The target is a HEPN domain-containing protein from Thermococci.

Target sequence: MEEEMLRKINEYIESGDEYFKEGDYRLAFRSYLEAMYSISVYLIYRDLGMLLPPSGALGMVKIRYPDIYEVVEKYLPYETRITSVDEAVVKSIREDLIKVYKENI

Starting nanobody, numbered sequentially along the chain: QVQLAESGGGLVQPGGSLRLSCSASGGISIFLSMGWYRQAPGKQRELVASILMVFDGETNYADSVKGRFTISRDNVEKRVYLEMNNLKPEDTAVYYCNAVVNRVDYWGQGTQVTVSS

Predicted starting complex, target first:
């Protein structure tokens, strides 16, 4: 279970990097955001033993890992404003994703 | 259980080269980082080189090996390598593969490197 969750996180990162290299910034952004959701699911499972869907896991992350939630929350508005996603936004979410991953994995 | 397997150690003359290899098997084989530490008799285990297994593969080297040693990774094979060039007698030590995930260090059993005339 944990290895599958880690693999899914890494697959989203790899897909994001592939889309970024191709200049597909909206798909890159989506992939990186899915990686953040997958990290949230993993951390709640690893540390609290709860297997939750992404929305439930994010709710628990708000309580248990408020610094991670603050990062994820920065990018949530872009889900409804995907046309505002450009290269700068993708670089920003990628940099934040690296930090979250290194600090918690 | 996670198992790390080192290979490539041996006896070499000063100025020579060796290539160490490490592979991970069993249990979780997805790590934040992998790398190499070494321990000479009577000394503390010290970092030689490390590499992130994700993102851009950021590397870190001990000052004593910079410019002579190169760490690299093979994400397909889940291996790390240490190319050791211009070896010196002070590089003589047992070299240990290390992997880190979830703030847990995993260690191999070590491979002897001996640099002697």
């Amino acid at each position: 279970m944990e290895e599958e969750m880690l693999r899914k996180i890494n697959e989203y990162i790899e897909s994001g990097d592939e889309y970024f290299k191709e200049g597909d910034y909206r798909l890159a952004f989506r992939s990186y955001l899915e990686a953040m959701y997958s990290i949230s699911v993993y951390l709640i499972y690893r540390d609290l033993g709860m297997l939750l869907p992404p929305s439930g896991a994010l709710g628990m992350v708000k309580i248990r890992y408020p610094d991670i939630y603050e990062v994820v929350e920065k990018y949530l508005p872009y889900e409804t404003r995907i046309t505002s996603v450009d290269e700068a936004v993708v670089k920003s979410i990628r940099e934040d994703l690296i930090k979250v991953y290194k600090e918690n994995i | 259980q996670v198992q790390l397997a080192e290979s490539g150690g041996g006896l070499v003359q000063p100025g020579g080269s060796l290539r160490l290899s490490c592979s991970a098997s069993g249990g979780i084989s997805i790590f934040l980082s992998m790398g190499w530490y070494r321990q000479a008799p009577g000394k503390q285990r010290e970092l030689v080189a490390s590499i992130l297994m994700v993102f851009d593969g950021e590397t870190n080297y001990a000052d004593s090996v910079k410019g002579r040693f190169t760490i690299s990774r093979d994400n397909v094979e889940k291996r790390v390598y240490l190319e050791m060039n211009n070896l010196k007698p002070e590089d003589t030590a047992v070299y240990y593969c290390n992997a880190v995930v979830n703030r847990v260090d995993y260690w191999g059993q070590g491979t002897q490197v001996t640099v002697s005339s």

All structures and binding effects here are computed rather than measured, and they may be mistaken.

The first step changes the binder's G to L at position 27 in CDR1 and V to T at position 54 in CDR2. G27 only grazes target E3, while V54 rests against target Y101. Swap in this pair and the nanobody ends up a weaker predicted binder, so the starting design remains the incumbent. L27 finds no stable partner, and T54 meets target I13 and Y101. Binder D56 trades its salt bridge with target R94 for one with K21, and binder L32 and E58 lose target K102. New backbone hydrogen bonds from CDR2 apparently do not compensate.

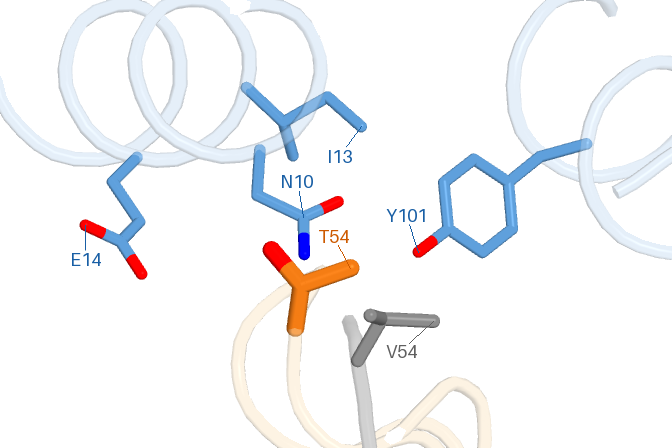
V to T at position 54, with the old side chain gray, the new one orange, and target N10, I13, E14 and Y101 blue. These views use one predicted model apiece and draw its polar contacts as dashes; the discussion ignores those that don't recur across predictions.

Step two changes L to D at position 52 and D to Y at position 56, both in CDR2. L52 lies against target K102, and D56 forms a salt bridge with target R94. Relative to the incumbent, the pair is predicted to strongly disfavor complex formation. No reliable binding geometry emerges. Aspartate beside a lysine might look attractive, but leucine may be serving to cover the lysine's hydrocarbon stem.

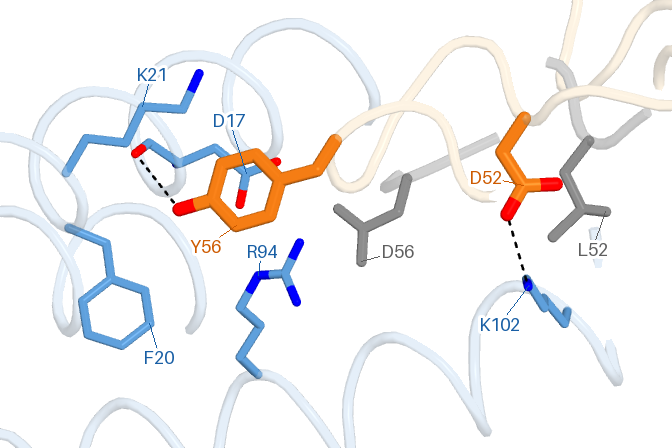
D to Y at position 56 and L to D at position 52, with target D17, K21, R94 and K102.

Step three changes G to D at position 27 and V to T at position 101 in CDR3. The glycine brushes target E3, and the valine sits at the edge of target L6 and I105. Following these substitutions, the target is expected to be bound far worse than by the incumbent. The binder cannot be placed with confidence. Repulsion from the target's acidic N-terminal stretch and a hydroxyl beside nonpolar residues are both plausible costs.

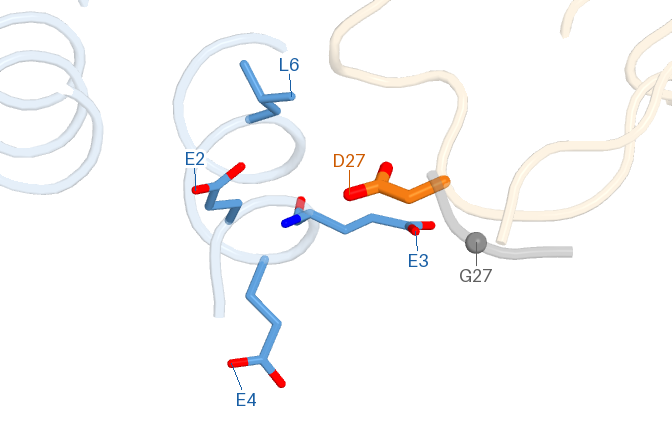
G to D at position 27, overlaid on the incumbent's pose beside target E2, E3, E4 and L6.

Step four changes V to W at position 54, which contacts target Y101, and N to E at position 102 in CDR3, which hydrogen-bonds to target Y42 and R46. By prediction, this leaves the binder holding the target much less tightly. Its position is unresolved. Tryptophan may be too bulky for the valine's place, and the longer glutamate may miss asparagine's hydrogen bonds despite the nearby arginine.

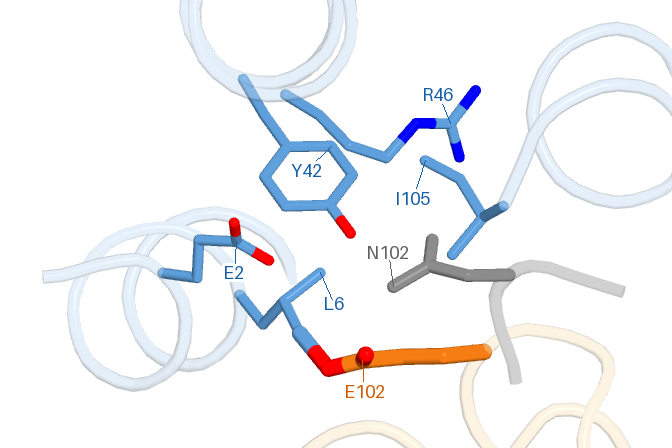
N to E at position 102, with target L6, Y42, R46 and I105.

Step five changes G to Y at position 27, close to target E3, and D to V at position 56, the partner of target R94. Swap these in and the modelled nanobody ends up a much weaker binder. There is no dependable pose to inspect. Valine cannot form a salt bridge, and tyrosine may be hard to accommodate where the loop has only glycine.

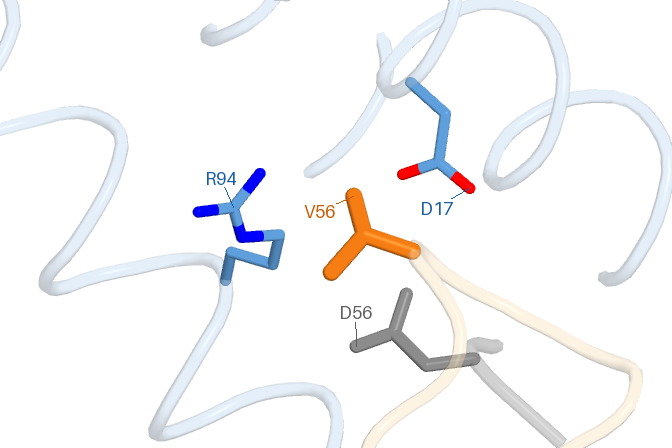
D to V at position 56, with target D17 and R94.

Step six changes G to A at position 27 and R to Q at position 103 in CDR3. The old residues lightly touch target E3 and E103, respectively. Relative to the incumbent, the pair seems to leave predicted complex formation about the same, and it is not kept. A27 still grazes target E3, which gains a hydrogen bond from the backbone of binder S29, while Q103 bonds to the backbone of target E103. Both positions tolerate these changes, though the new bonds may offer little over bonds to water.

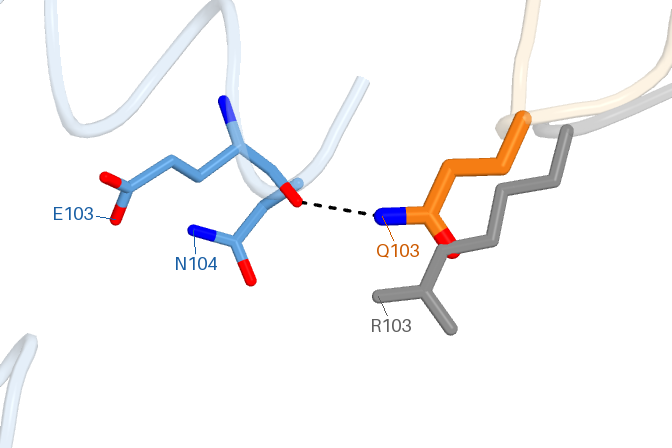
R to Q at position 103, with target E103 and N104.

Step seven changes D to K at position 56 and N to W at position 102. D56 pairs with target R94, and N102 bonds to target Y42 and R46. Following these substitutions, the target is predicted to be bound far worse than by the incumbent. No convincing complex forms. Lysine would bring a positive charge toward an arginine, while tryptophan would displace a compact polar contact, so two separate attachments may suffer together.

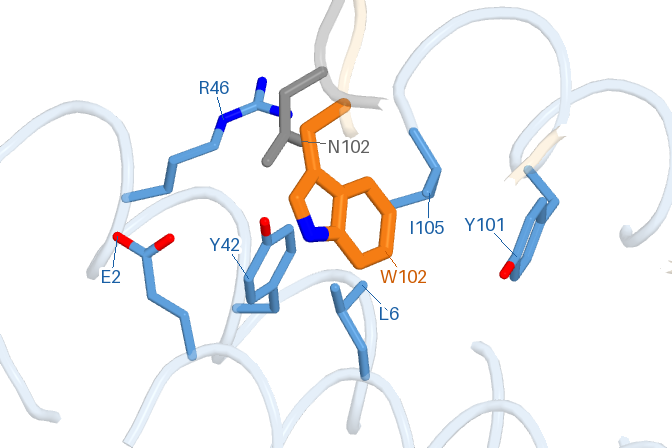
N to W at position 102, overlaid on the incumbent's pose near target L6, Y42, R46 and I105.

Step eight changes I to M at position 30 in CDR1 and N to Y at position 102. I30 lies across target E3, L6 and R7, and N102 holds target Y42 and R46. The computed result leaves the binder attached about as tightly, and the incumbent stays. The pose shifts, however. M30 keeps target L6 and R7, while Y102 lies against target E3 and L6 and hydrogen-bonds to the former. Binder L52 and V54 gain packing, as L32 loses its contacts and D56 its salt bridge. The gains and losses appear to cancel.

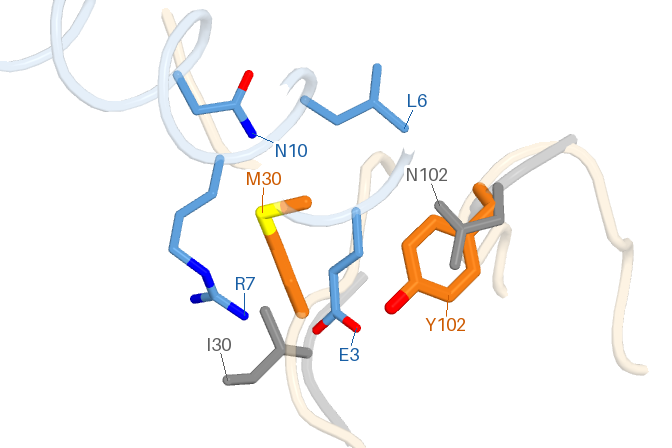
N to Y at position 102 and I to M at position 30, with the old binder overlaid on the new pose beside target E3, L6, R7 and N10.

Step nine changes I to Y at position 28 in CDR1 and F to L at position 55 in CDR2. I28 touches target E3 and L6, while F55 sits in a hydrophobic patch formed by the target's helical residues I13, L97, I98 and Y101. Swap in the pair and the predicted binder ends up far weaker, with no trustworthy pose. Leucine is also hydrophobic, but it probably cannot cover the patch as the broad ring does. Y28 may share the blame.

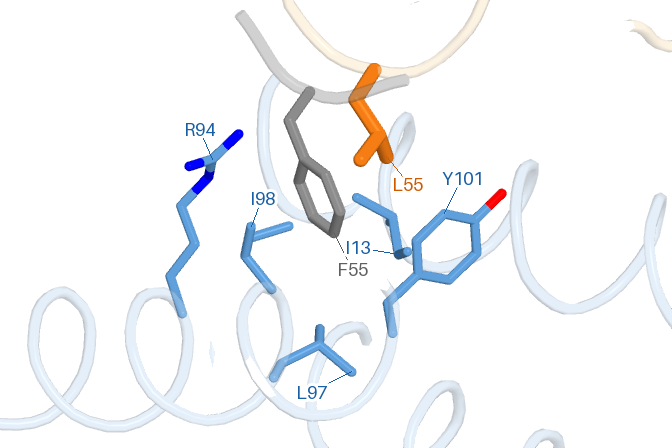
F to L at position 55, with target I13, R94, L97, I98 and Y101.

Step ten changes L to Y at position 32 in CDR1 and E to S at position 58 in CDR2. L32 leans on target Y101 and K102, and E58 forms a salt bridge with that same lysine. Relative to the incumbent, these substitutions strongly disfavor the modelled complex. The new contacts cannot be established. Tyrosine may crowd the target helix, while serine gives up the charge pairing.

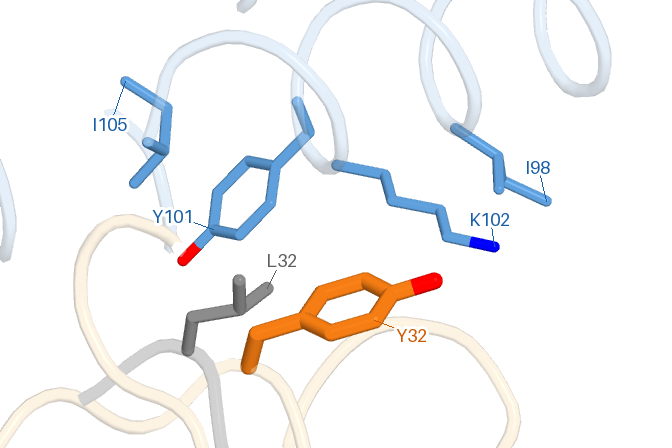
L to Y at position 32, with target I98, Y101, K102 and I105.

Step eleven changes V to F at position 101 and N to L at position 102. The valine skims target L6 and I105, and the asparagine bonds to target Y42 and R46. With both in place, the target is expected to be bound much worse than by the incumbent. The docking is uncertain. Leucine's side chain cannot hydrogen-bond, unlike asparagine or the tolerated tyrosine, and phenylalanine may need more room than CDR3 has.

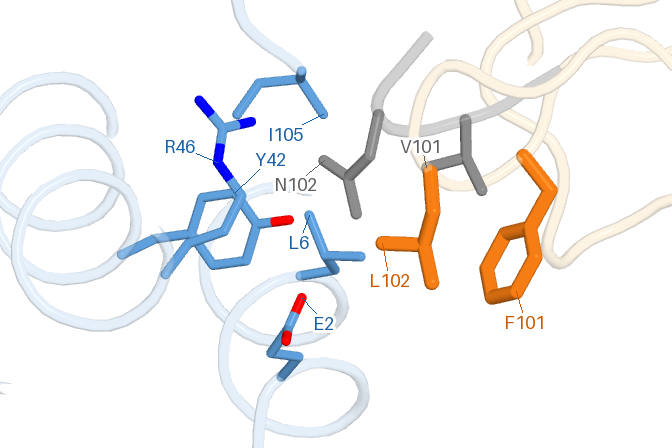
N to L at position 102 and V to F at position 101, with target L6, Y42, R46 and I105.

Step twelve changes L to A at position 32, which rests on target Y101 and K102, and R to S at position 103, which just reaches target E103. The prediction has the binder gripping more tightly, and this design becomes the incumbent. A32 contacts target Y101 and I105, while S103 only brushes target E103 and I105. Binder V54 adds target N10 and I13, and F55 gains a backbone hydrogen bond to target R94. Smaller side chains may let CDR2 settle closer, though neither substitution can be credited alone.

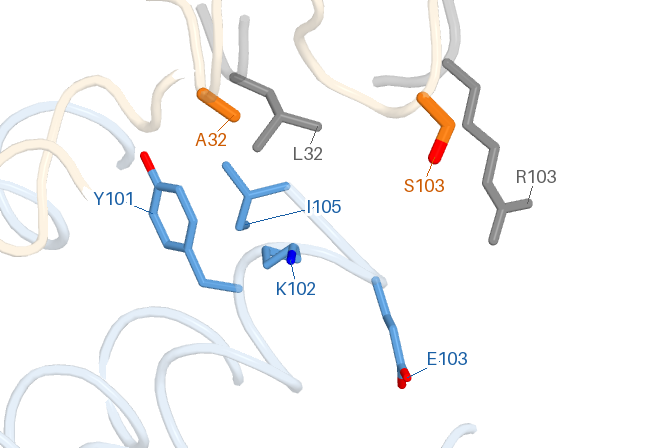
L to A at position 32 and R to S at position 103, with target Y101, K102, E103 and I105.

Step thirteen changes A to L at position 32 and F to E at position 55. A32 touches target Y101 and I105, and F55 covers the hydrophobic patch along with target R94. Swap these in and the nanobody ends up a far weaker predicted binder than the new incumbent. It has no well-defined pose. Since the starting design accommodates L32, the likelier cause is a charge placed against nonpolar surface.

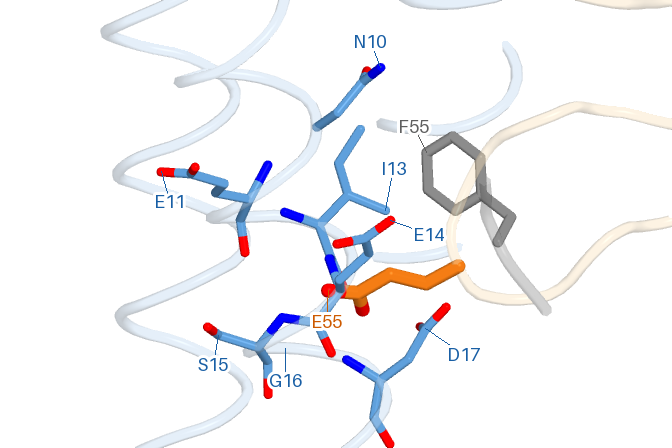
F to E at position 55, overlaid on the incumbent's pose with target N10, I13, E14 and D17.

Step fourteen changes I to T at position 28 and V to I at position 54. In this incumbent I28 has no lasting contact, while V54 meets target N10, I13 and Y101. Relative to the incumbent, computed complex formation seems essentially unaffected, and neither substitution is carried forward. T28 grazes target E3, and I54 keeps the valine's partners. Binder A32 loses target Y101, F55 its hydrogen bond to target R94, and D56 a salt bridge with target K21. The contacts do not explain why these losses cost so little.

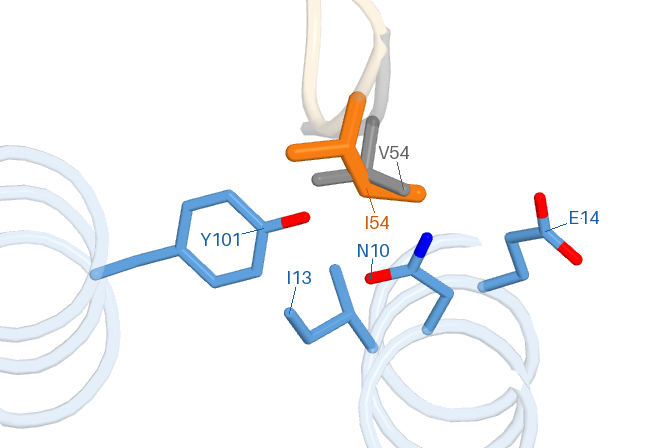
V to I at position 54, with target N10, I13, E14 and Y101.

Step fifteen changes L to E at position 52, against target K102, and F to L at position 55, on the hydrophobic patch. Following these substitutions, the target is predicted to be bound far worse than by the incumbent. No placement is reliable. This echoes the earlier acid at 52 and leucine at 55, suggesting that both sites need their nonpolar coverage, although neither is tested alone.

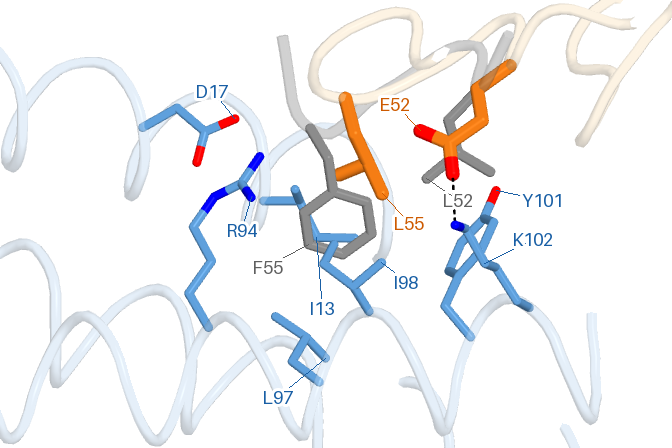
F to L at position 55 and L to E at position 52, with target I13, L97, I98, Y101 and K102.

Step sixteen changes F to R at position 55 and V to I at position 101. F55 contacts target I13, R94, L97, I98 and Y101, while the valine only skirts target L6 and I105. As modelled, this leaves the binder attached much less tightly, with its orientation in doubt. Isoleucine is a mild change, so suspicion falls on arginine, which would put a positive charge on the hydrophobic patch beside target R94.

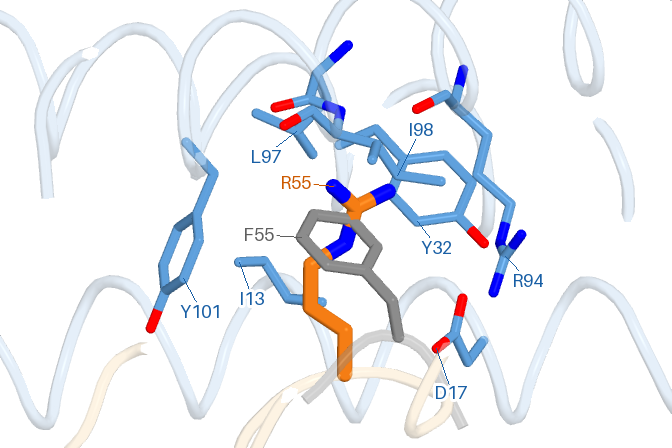
F to R at position 55, overlaid on the incumbent's pose with target I13, R94, L97, I98 and Y101.

Step seventeen changes D to Y at position 56 and S to W at position 103. D56 now makes a backbone hydrogen bond to target D17 and a salt bridge with target K21, while S103 lightly meets target E103 and I105. Swap in both aromatics and the nanobody is expected to end up a much weaker binder. No credible pose results. Losing the aspartate again is a likely cause, and tryptophan may also crowd the target's C-terminus.

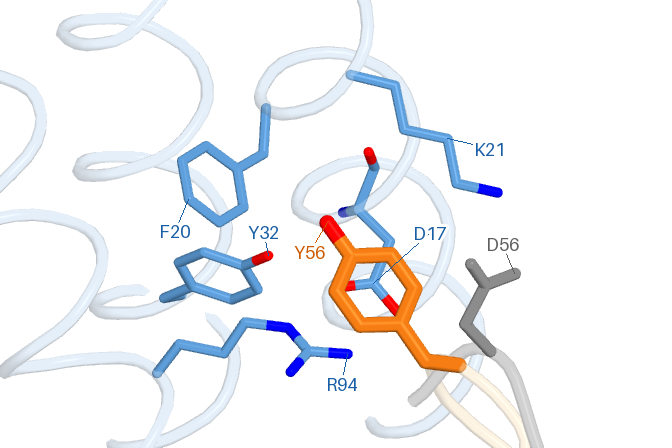
D to Y at position 56, overlaid on the incumbent's pose with target D17, F20, K21 and R94.

Step eighteen changes L to M at position 52, which lies on target K102, and S to V at position 103, which brushes target E103 and I105. Relative to the incumbent, the pair is predicted to favor complex formation, and both are kept. M52 reaches target Y101 as well as K102. V103 rests on target N104 and makes a backbone-to-backbone hydrogen bond with target I105, while binder V101 settles against target L6. Flexible methionine may extend the nonpolar contact, and β-branched valine may steady the backbone for pairing, but their shares cannot be separated.

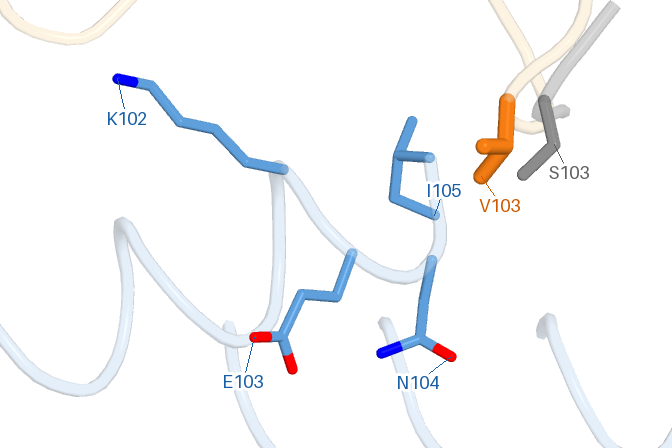
S to V at position 103, with target K102, E103, N104 and I105.

This incumbent is the best design overall, with a confidently modelled interface and far better predicted binding than the start. Its net substitutions are L to A at position 32, L to M at position 52 and R to V at position 103.

Final sequence: QVQLAESGGGLVQPGGSLRLSCSASGGISIFASMGWYRQAPGKQRELVASIMMVFDGETNYADSVKGRFTISRDNVEKRVYLEMNNLKPEDTAVYYCNAVVNVVDYWGQGTQVTVSS

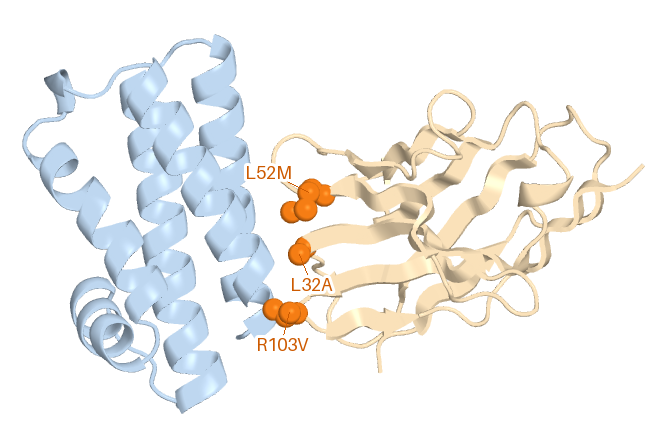
The whole final complex, with the target pale blue, the binder pale orange and the side chains that differ from the start as orange spheres.

The predictions favor a binder whose CDR2 covers target I13, L97, I98 and Y101, with phenylalanine at position 55 at the center. Around it they favor valine or isoleucine at 54, methionine or leucine at 52 against target K102, and aspartate at 56 within reach of target K21 or R94. In CDR1, the favored design has a small residue at 32 facing target Y101 and I105, a hydrophobic one at 30 on target L6, and serine at 29 bonding to target E3. In CDR3, it has valines at 101 and 103 flanking an asparagine that bonds to target Y42 and R46. Tyrosine at 102 is tolerated in a shifted pose, without a gain.

Because the substitutions all come in pairs, each single-position preference is an inference. The predictions argue most consistently against replacing binder F55 or D56. They also disfavor designs with an acid at 52, a large aromatic at 32, 54 or 103, threonine at 54, anything larger than alanine at 27, a replacement for valine at 101, or glutamate, leucine or tryptophan at 102. What they favor is keeping the central ring and its polar supports intact while adjusting the surrounding fit with uncharged side chains of modest size.